Designing a small binder for a DUF2750 domain-containing protein

This site poses a problem of charge and water. Its loops are crowded with aspartate and glutamate, with a strand and some aromatic and aliphatic side chains among them. A binder has to reach the nonpolar parts while leaving the acids and exposed backbone with partners, whether its own groups or water.

The target is a DUF2750 domain-containing protein, with this sequence: MTKLTSDIESNLNLFIEETKQTKLVWGLKNEDGWLACDSTEFENSEVMPFWSSKEDAELHNVEEWADFEVLEIPLDIFAEDWLLTLAEDGVLVGTNWNATLEGKEMEPSDLAKLYVK

The starting design is a 93-residue minibinder: RRMTREEREEFKELRRIAREALESEDEEEAERVLREAARYFVRAFEEMGVIDPRRAEELRRAAEDPDADFEDALELMFRILYAYLEKYSRARR

In silico complex, binder last:
């Protein structure tokens, strides 16, 4: 059963807690690359979503996204390389989008700050 | 720029309806709301050009199935969500 809810700040907190515990981040990838989509929150913006557990990412590799597979990314690689690259490309980060695809969309630099103490 | 303001508002409304149905304690009422919404959104998205006519016909046929229950209606709403997003999603290197 998914832990994700309609409380998107709680889902963000879970993202941080679980990724720190497991050292893994999960995304959707196919042979052409990693899933990104237009933002529903910000005009003219692109978002790449990620999840803090495999099970929650697996809510989404269905229907038109079924050709994507759920793959892990080591947290250190995600926080050090991916967030930097996404920031350079102007791509937002989605964190723990729930079953109805609702969730926080963040600047990569803002997310990165949550991993730096 | 891709998704228009109207398209974002329609998609967000679709998500809201699906979320409220998932949270509903009255499955019979939620089912009626979902079936009505599915017919509306399939037509609206086809008219907006965000889903292709063949996919729209498939989804419309499912929306009109008199034997569908609450879980079938929920599934249909999810199918519409992903069908809509196909136009606005991609694989990125």
């Amino acid at each position: 059963m998914t832990k994700l809810t309609s409380d998107i700040e709680s889902n963000l907190n879970l993202f941080i807690e679980e990724t720190k515990q497991t050292k893994l981040v999960w995304g959707l990838k196919n042979e052409d690359g990693w899933l990104a989509c237009d933002s529903t929150e910000f005009e003219n913006s692109e978002v790449m979503p990620f999840w803090s557990s495999k099970e929650d990412a697996e809510l989404h590799n269905v229907e038109e996204w079924a050709d994507f597979e759920v793959l892990e990314i080591p947290l250190d690689i995600f926080a050090e390389d991916w967030l930097l690259t996404l920031a350079e490309d102007g791509v937002l980060v989605g964190t723990n989008w729930n079953a109805t695809l609702e969730g926080k969309e963040m600047e990569p630099s803002d997310l990165a700050k949550l991993y730096v103490k | 720029r891709r998704m228009t303001r109207e398209e974002r508002e329609e998609f967000k409304e679709l998500r809201r309806i699906a979320r409220e149905a998932l949270e509903s304690e009255d499955e019979e009422e939620a089912e009626r709301v979902l079936r009505e919404a599915a017919r509306y959104f399939v037509r609206a998205f086809e008219e907006m050009g965000v889903i292709d006519p063949r996919r729209a016909e498939e989804l419309r046929r499912a929306a009109e199935d008199p034997d569908a229950d609450f879980e079938d209606a929920l599934e249909l709403m999810f199918r519409i969500l992903y069908a809509y997003l196909e136009k606005y999603s991609r694989a990125r290197r």

Every structure and every effect on binding described here is computed, and none has been measured. Each variant is built on the best design so far, called the working design, and compared with it. Edited residues always belong to the binder.

1. What happens with glutamine in place of Arg15 and phenylalanine in place of Tyr88? Arg15, in helix 1, forms a salt bridge with target Glu41 and lies along Thr100 to Glu102, hydrogen bonding to the Leu101 backbone. Tyr88, in a loop, pairs its backbone with target Asp38. Result: Predicted affinity rises, and both edits enter the working design. Gln15 gives up the salt bridge but hydrogen bonds to the backbones of both Thr100 and Leu101, while Phe88 keeps the Asp38 pairing. A neutral amide may suit this loop, though the edits are not tested separately.

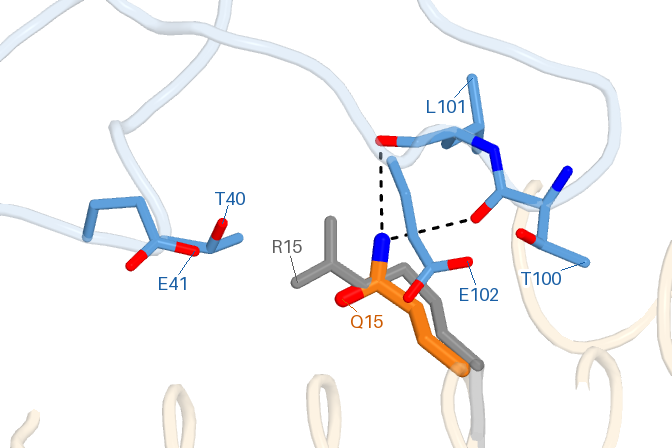
Glutamine in place of Arg15 near target Glu41 and Thr100 to Glu102, with the old side chain gray, the new one orange and target residues blue. The close-ups each come from a single predicted structure, whose polar contacts are dashed; the text goes by what most predictions agree on, which may be fewer bonds.

2. How does the design fare with tyrosine in place of Met3 and glutamate in place of Ser89? Met3, in the opening loop, touches target Asp38 and Thr40 and hydrogen bonds to Asp38 through its backbone. Ser89, in the binder's strand, rests against target Cys37 and hydrogen bonds to Trp65. Result: The pair is expected to hurt badly and is dropped. No reliable bound structure emerges. A carboxylate may be costly to bury beside Trp65, but Tyr3 could also contribute.

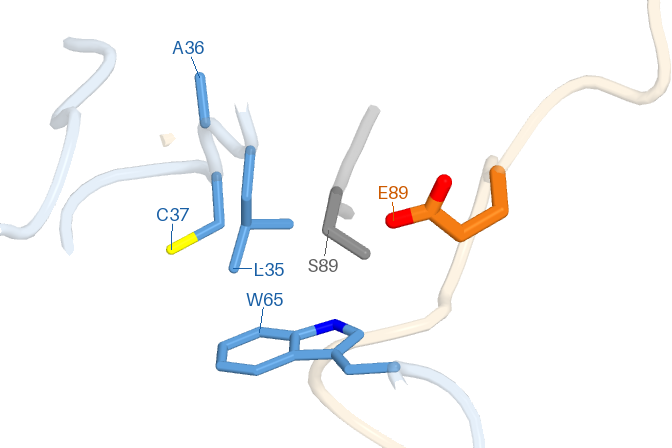
Glutamate in place of Ser89, overlaid on the earlier pose, near target Cys37 and Trp65.

3. What about tyrosine in place of Phe88 and leucine in place of Arg93? Phe88 holds the backbone pairing with target Asp38, and the terminal Arg93 only grazes target Asp32. Result: Predicted affinity is essentially unchanged, so the working design stays. Tyr88 keeps the pairing, and Leu93 brushes Asp32 and Gly33. Neither the hydroxyl nor the terminal charge appears to matter much.

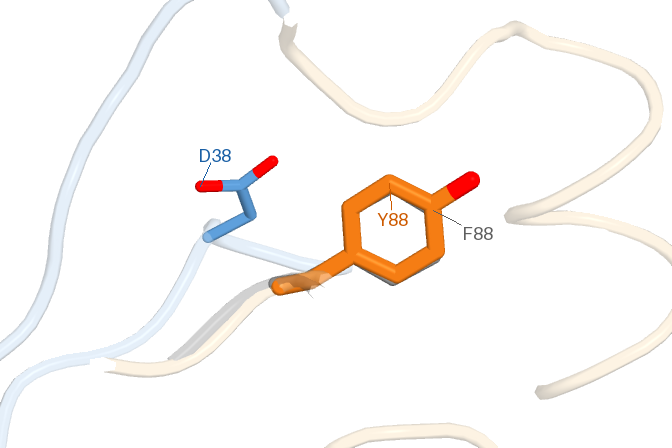
Tyrosine in place of Phe88 beside target Asp38.

4. What follows from leucine in place of Ala18 and glutamate in place of Ser89? Ala18, in helix 1, scarcely reaches target Thr100, while Ser89 hydrogen bonds to target Trp65. Result: Predicted affinity falls steeply, and neither edit is kept. The binder has no convincing placement. Glu89 is shared with variant 2, which strengthens the suspicion that a longer, charged side chain fits poorly here.

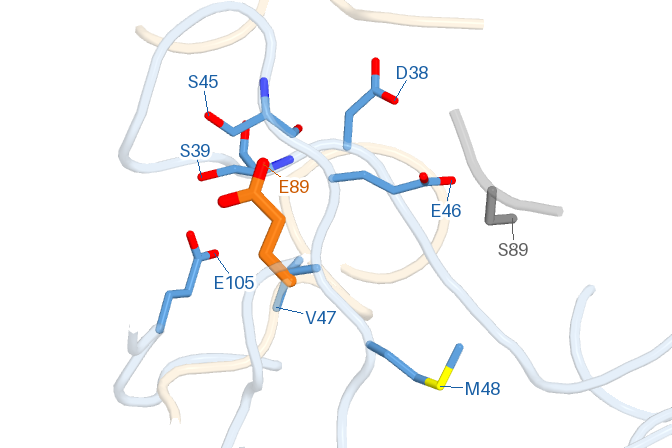
Glutamate in place of Ser89, overlaid on the earlier pose, with target Asp38, Ser39 and Ser45 to Met48.

5. What is the effect of lysine in place of Gln15 and tryptophan in place of Phe88? Gln15 bonds to the target backbone at Thr100 and Leu101, and Phe88 sits against target Asp38. Result: These edits are predicted to impair binding and are set aside. Lys15 keeps the Leu101 bond but trades the one to Thr100 for one to Thr40, while Trp88 preserves the Asp38 pairing. Binder Leu81 also loses target Thr100, and binder Tyr82 loses a bond to the target's Leu59 backbone. A looser hold around Thr100 could explain the decline.

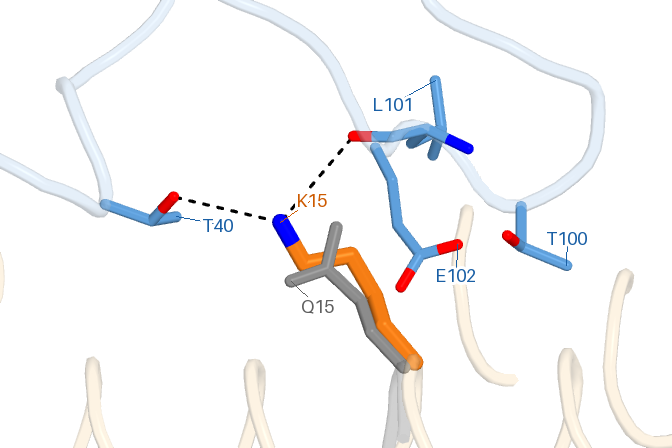
Lysine in place of Gln15 among target Thr40, Thr100, Leu101 and Glu102.

6. What comes of tyrosine in place of Leu85 and arginine in place of Phe88? Leu85, in helix 4, leans on target Trp65, and Phe88 adjoins target Asp38. Result: Predicted affinity holds about level, and the edits are not adopted. Tyr85 additionally reaches Cys37 and Leu101, and Arg88 adds a salt bridge to Asp38. However, binder Arg2 and Met3 lose their own bonds to Asp38, so gains and losses may cancel.

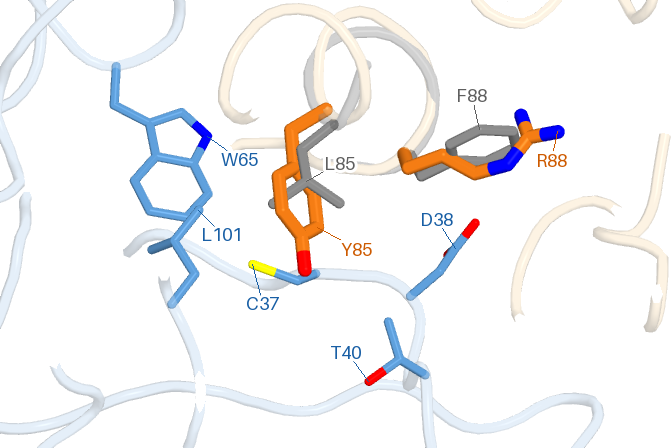
Tyrosine in place of Leu85 and arginine in place of Phe88, with target Cys37, Asp38, Trp65 and Leu101.

7. How does the design respond to leucine in place of Phe11 and glutamine in place of Arg92? Phe11, in helix 1, contacts target Thr40. Arg92, in the strand, pairs its backbone with target Trp34, touches Ala36, Met48 and Val91, and forms salt bridges with Glu46 and Asp89. Result: A large fall in predicted affinity rules the pair out. The modelled complex is too uncertain to read. Neutral glutamine cannot replace two salt bridges, a plausible cause, although the loss of the Phe11 ring may matter too.

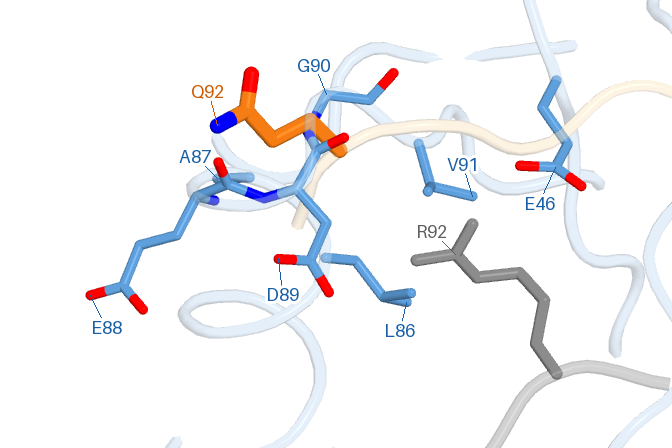
Glutamine in place of Arg92, overlaid on the earlier pose, with target Glu46 and Leu86 to Val91.

8. What happens with alanine in place of Leu85 and histidine in place of Arg93? Leu85 lies against target Trp65, and Arg93 makes only glancing contact with target Asp32. Result: The variant is expected neither to help nor to hurt appreciably, and the working design stands. Ala85 still touches Trp65, and His93 hydrogen bonds to the Asp32 backbone. With variant 6, this suggests that position 85 accepts a range of sizes.

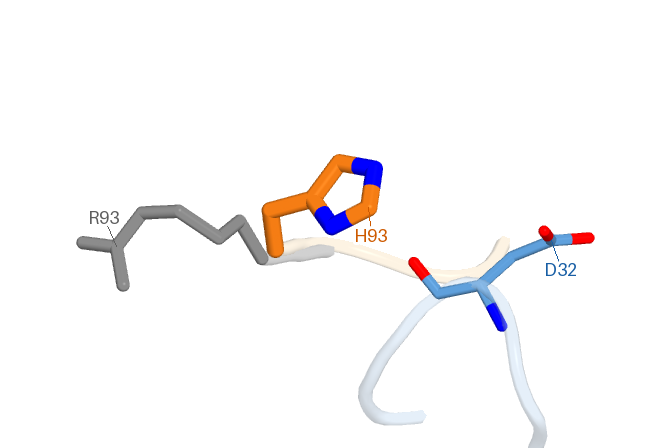
Histidine in place of Arg93 next to target Asp32.

9. What about phenylalanine in place of Arg55 and asparagine in place of Arg92? Arg55, in helix 3, forms salt bridges with target Glu63 and Glu64, as Arg92 does with target Glu46 and Asp89. Result: The edits are predicted to impair binding severely and are discarded. No dependable pose is found. Both acidic pairs lose their positive partner, which is a likely explanation, though the share of each is unknown.

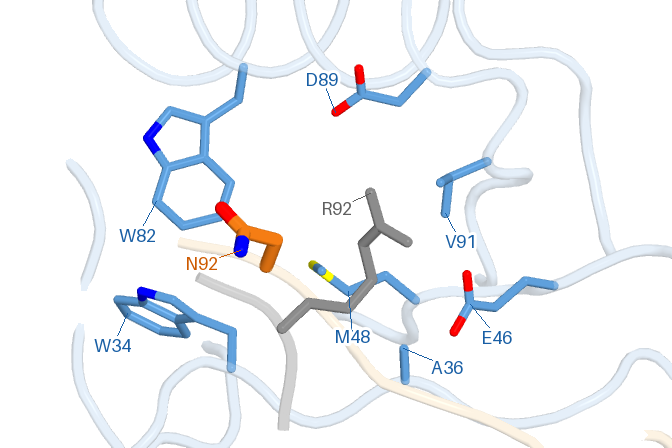
Asparagine in place of Arg92, overlaid on the earlier pose, near target Trp34, Glu46, Met48 and Asp89.

10. What follows from tyrosine in place of both Arg55 and Leu85? Arg55 offsets the charge of target Glu63 and Glu64, and Leu85 meets target Trp65. Result: Predicted affinity falls sharply, leaving the working design as it is. The binder cannot be positioned with confidence. Because Tyr85 is tolerated in variant 6, suspicion rests mainly on the loss of Arg55.

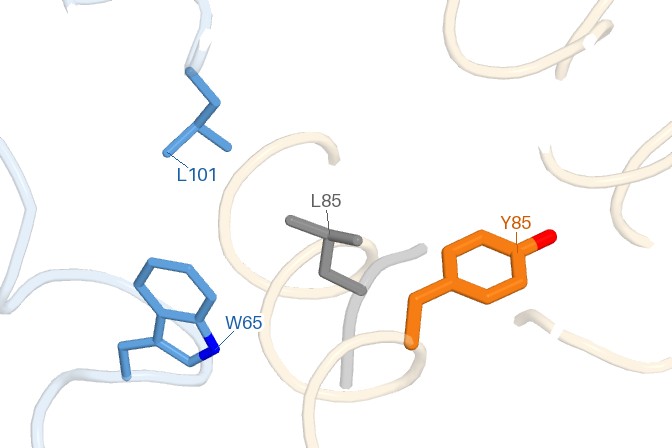
Tyrosine in place of Leu85, overlaid on the earlier pose, beside target Trp65 and Leu101.

11. What is the effect of phenylalanine in place of Leu81 and threonine in place of Ser89? Leu81, in helix 4, touches target Thr100. Ser89 contacts target Cys37 and hydrogen bonds to Trp65. Result: The pair is predicted to improve binding, and both edits join the working design. Phe81 spans Thr100 and Leu101. Thr89 keeps the Trp65 bond and now meets Leu35 and Phe68 instead of Cys37. Binder Phe78 loses target Thr100 and binder Tyr82 its bond to target Leu59, but the added nonpolar contact from either edit may outweigh that.

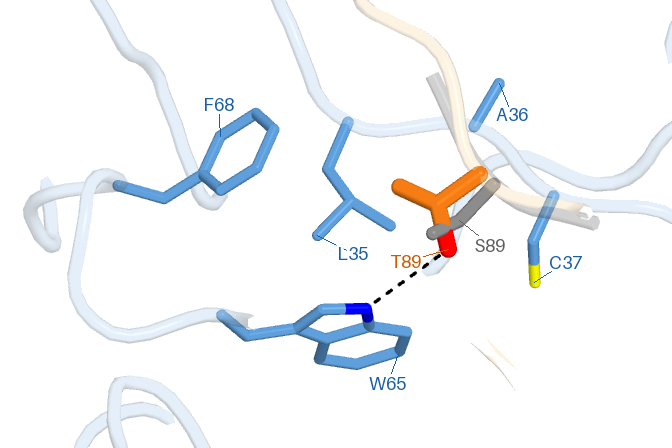
Threonine in place of Ser89 among target Leu35, Cys37, Trp65 and Phe68.

12. What comes of leucine in place of Ala18 and alanine in place of Arg79? Ala18 lies just within reach of target Thr100, and Arg79, in helix 4, rests on target Glu63. Result: This is expected to hurt and is not carried forward. Leu18 still only skims Thr100, and Ala79 hardly reaches Glu63 and Glu64. Binder Arg19 loses target Ser6 and binder Tyr82 loses target Leu101, although binder Phe78 regains Thr100. Removing a positive charge near the acids may cost something, as may the bulk of Leu18.

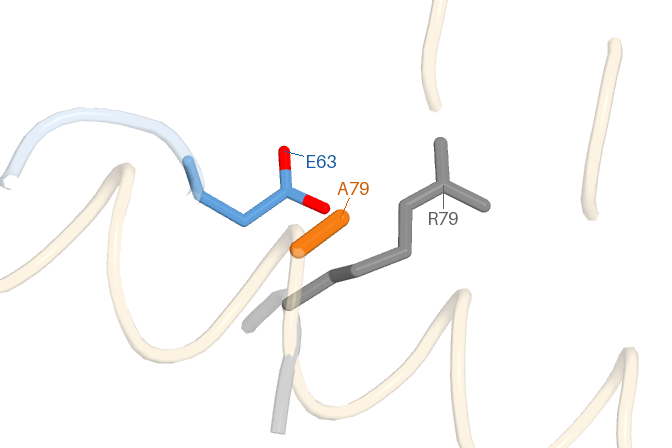
Alanine in place of Arg79 near target Glu63.

13. How does the design fare with tyrosine in place of Arg8 and glycine in place of Ala91? Arg8, in helix 1, touches target Thr40 and forms a salt bridge with Glu43. Ala91, in the strand, contacts target Asp32 and Gly33. Result: Predicted affinity falls a long way, and both edits are dropped. There is no trustworthy complex to inspect. Tyrosine forfeits a salt bridge and glycine may loosen the strand, so either could be responsible.

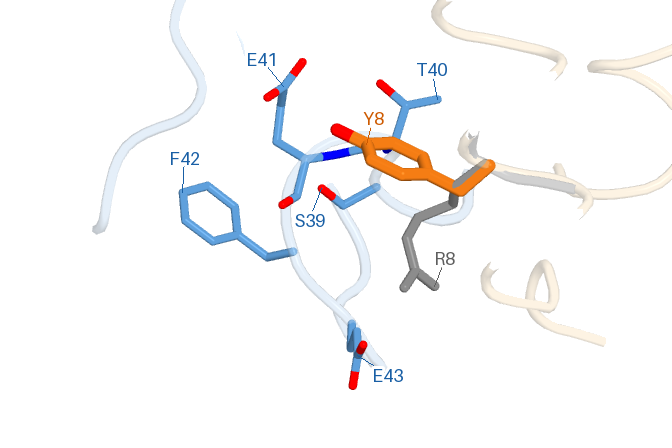
Tyrosine in place of Arg8, overlaid on the earlier pose, beside target Ser39 to Glu43.

14. What about methionine in place of Ala73 and lysine in place of Glu86? Both are in helix 4. Ala73 has no consistent target contact, while Glu86 lies against the like charge of target Glu64. Result: The pair is expected to hurt greatly and is left behind. No credible binding arrangement emerges. The earlier contacts do not explain this, since lysine should relieve the repulsion. Either edit might disturb the binder's own fold.

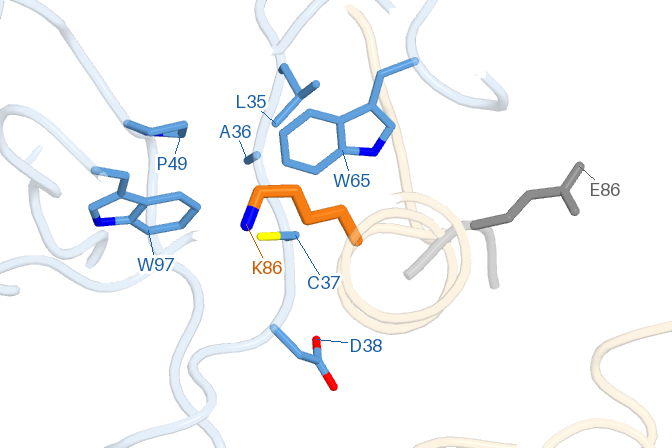
Lysine in place of Glu86, overlaid on the earlier pose, with target Leu35 to Asp38, Trp65 and Trp97.

15. What happens with serine in place of Gln15 and tyrosine in place of Arg55? Gln15 bonds to the target backbone at Thr100 and Leu101, and Arg55 bridges target Glu63 and Glu64. Result: The variant is predicted to impair binding heavily and is not kept. Its position on the target is unresolved. Serine may be too short to reach the loop, but the outcome also matches the other variants lacking Arg55.

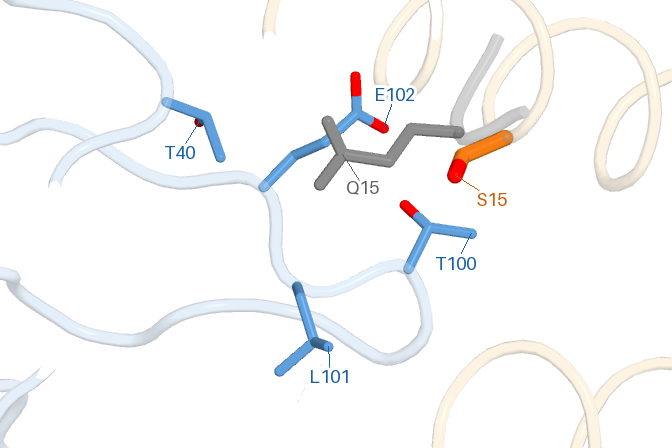
Serine in place of Gln15, overlaid on the earlier pose, near target Thr100 to Glu102.

16. What follows from leucine in place of Ala18 and arginine in place of Phe78? Ala18 has marginal contact with target Thr100, and Phe78, in helix 4, sits against target Ala99. Result: Predicted affinity falls, so the working design is retained. Leu18 now presses on Thr100, and Arg78 hydrogen bonds to the backbones of Leu59 and Ala99. Yet binder Gln15 loses target Glu102, and binder Arg19 and Glu23 lose target Ser6. Helix 1 may be nudged away, offsetting the new bonds.

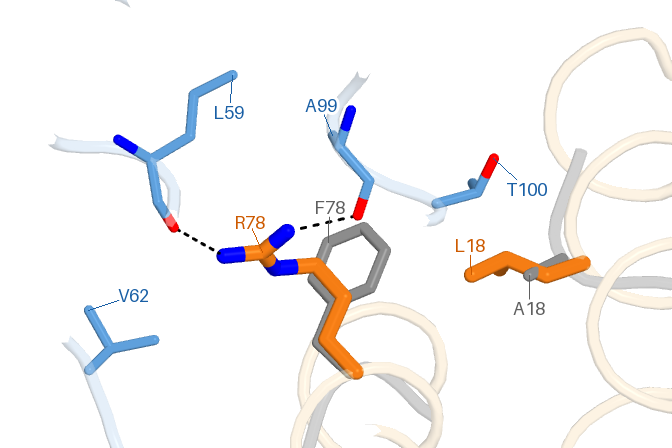
Arginine in place of Phe78 and leucine in place of Ala18, with target Leu59, Val62, Ala99 and Thr100.

The best design overall is variant 11, which differs from the start at Gln15, Phe81, Phe88 and Thr89. It is predicted to bind better than the starting design, with a confidently modelled interface.

Its sequence is: RRMTREEREEFKELQRIAREALESEDEEEAERVLREAARYFVRAFEEMGVIDPRRAEELRRAAEDPDADFEDALELMFRIFYAYLEKFTRARR

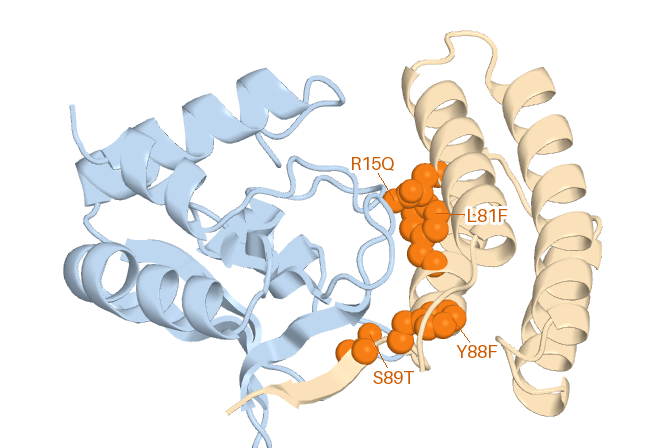
The final complex, with the target pale blue, the binder pale orange and side chains that differ from the start as orange spheres.

What does this target want from a binder? The predictions favor backbone pairing from binder positions 88, 90 and 92 to target Asp38, Ala36 and Trp34, supported by arginines facing the acids. Binder Arg92 meets Glu46 and Asp89, Arg90 meets Asp38 and Glu46, Arg55 meets Glu63 and Glu64, and Arg8 meets Glu43. Arg55 and Arg92 have the most support, since predicted affinity falls steeply whenever either is replaced, though always alongside another edit.

Around target Trp65 and the Thr100 loop, the favored binder has a small hydroxyl-bearing residue at 89, an aromatic ring at 81 and a neutral amide at 15. Binder Tyr82, never edited, stretches from target His60 to Leu101. Binder positions 85 and 93 appear permissive, and 88 seems to contribute mainly its backbone.

The predictions argue against glutamate at binder position 89 and against removing the bridging arginines. Leucine at 18 appears only in variants with lower predicted affinity. Positive charge is no general remedy for this acidic surface, as the variants carrying Lys15, Arg78 or Lys86 are all expected to hurt.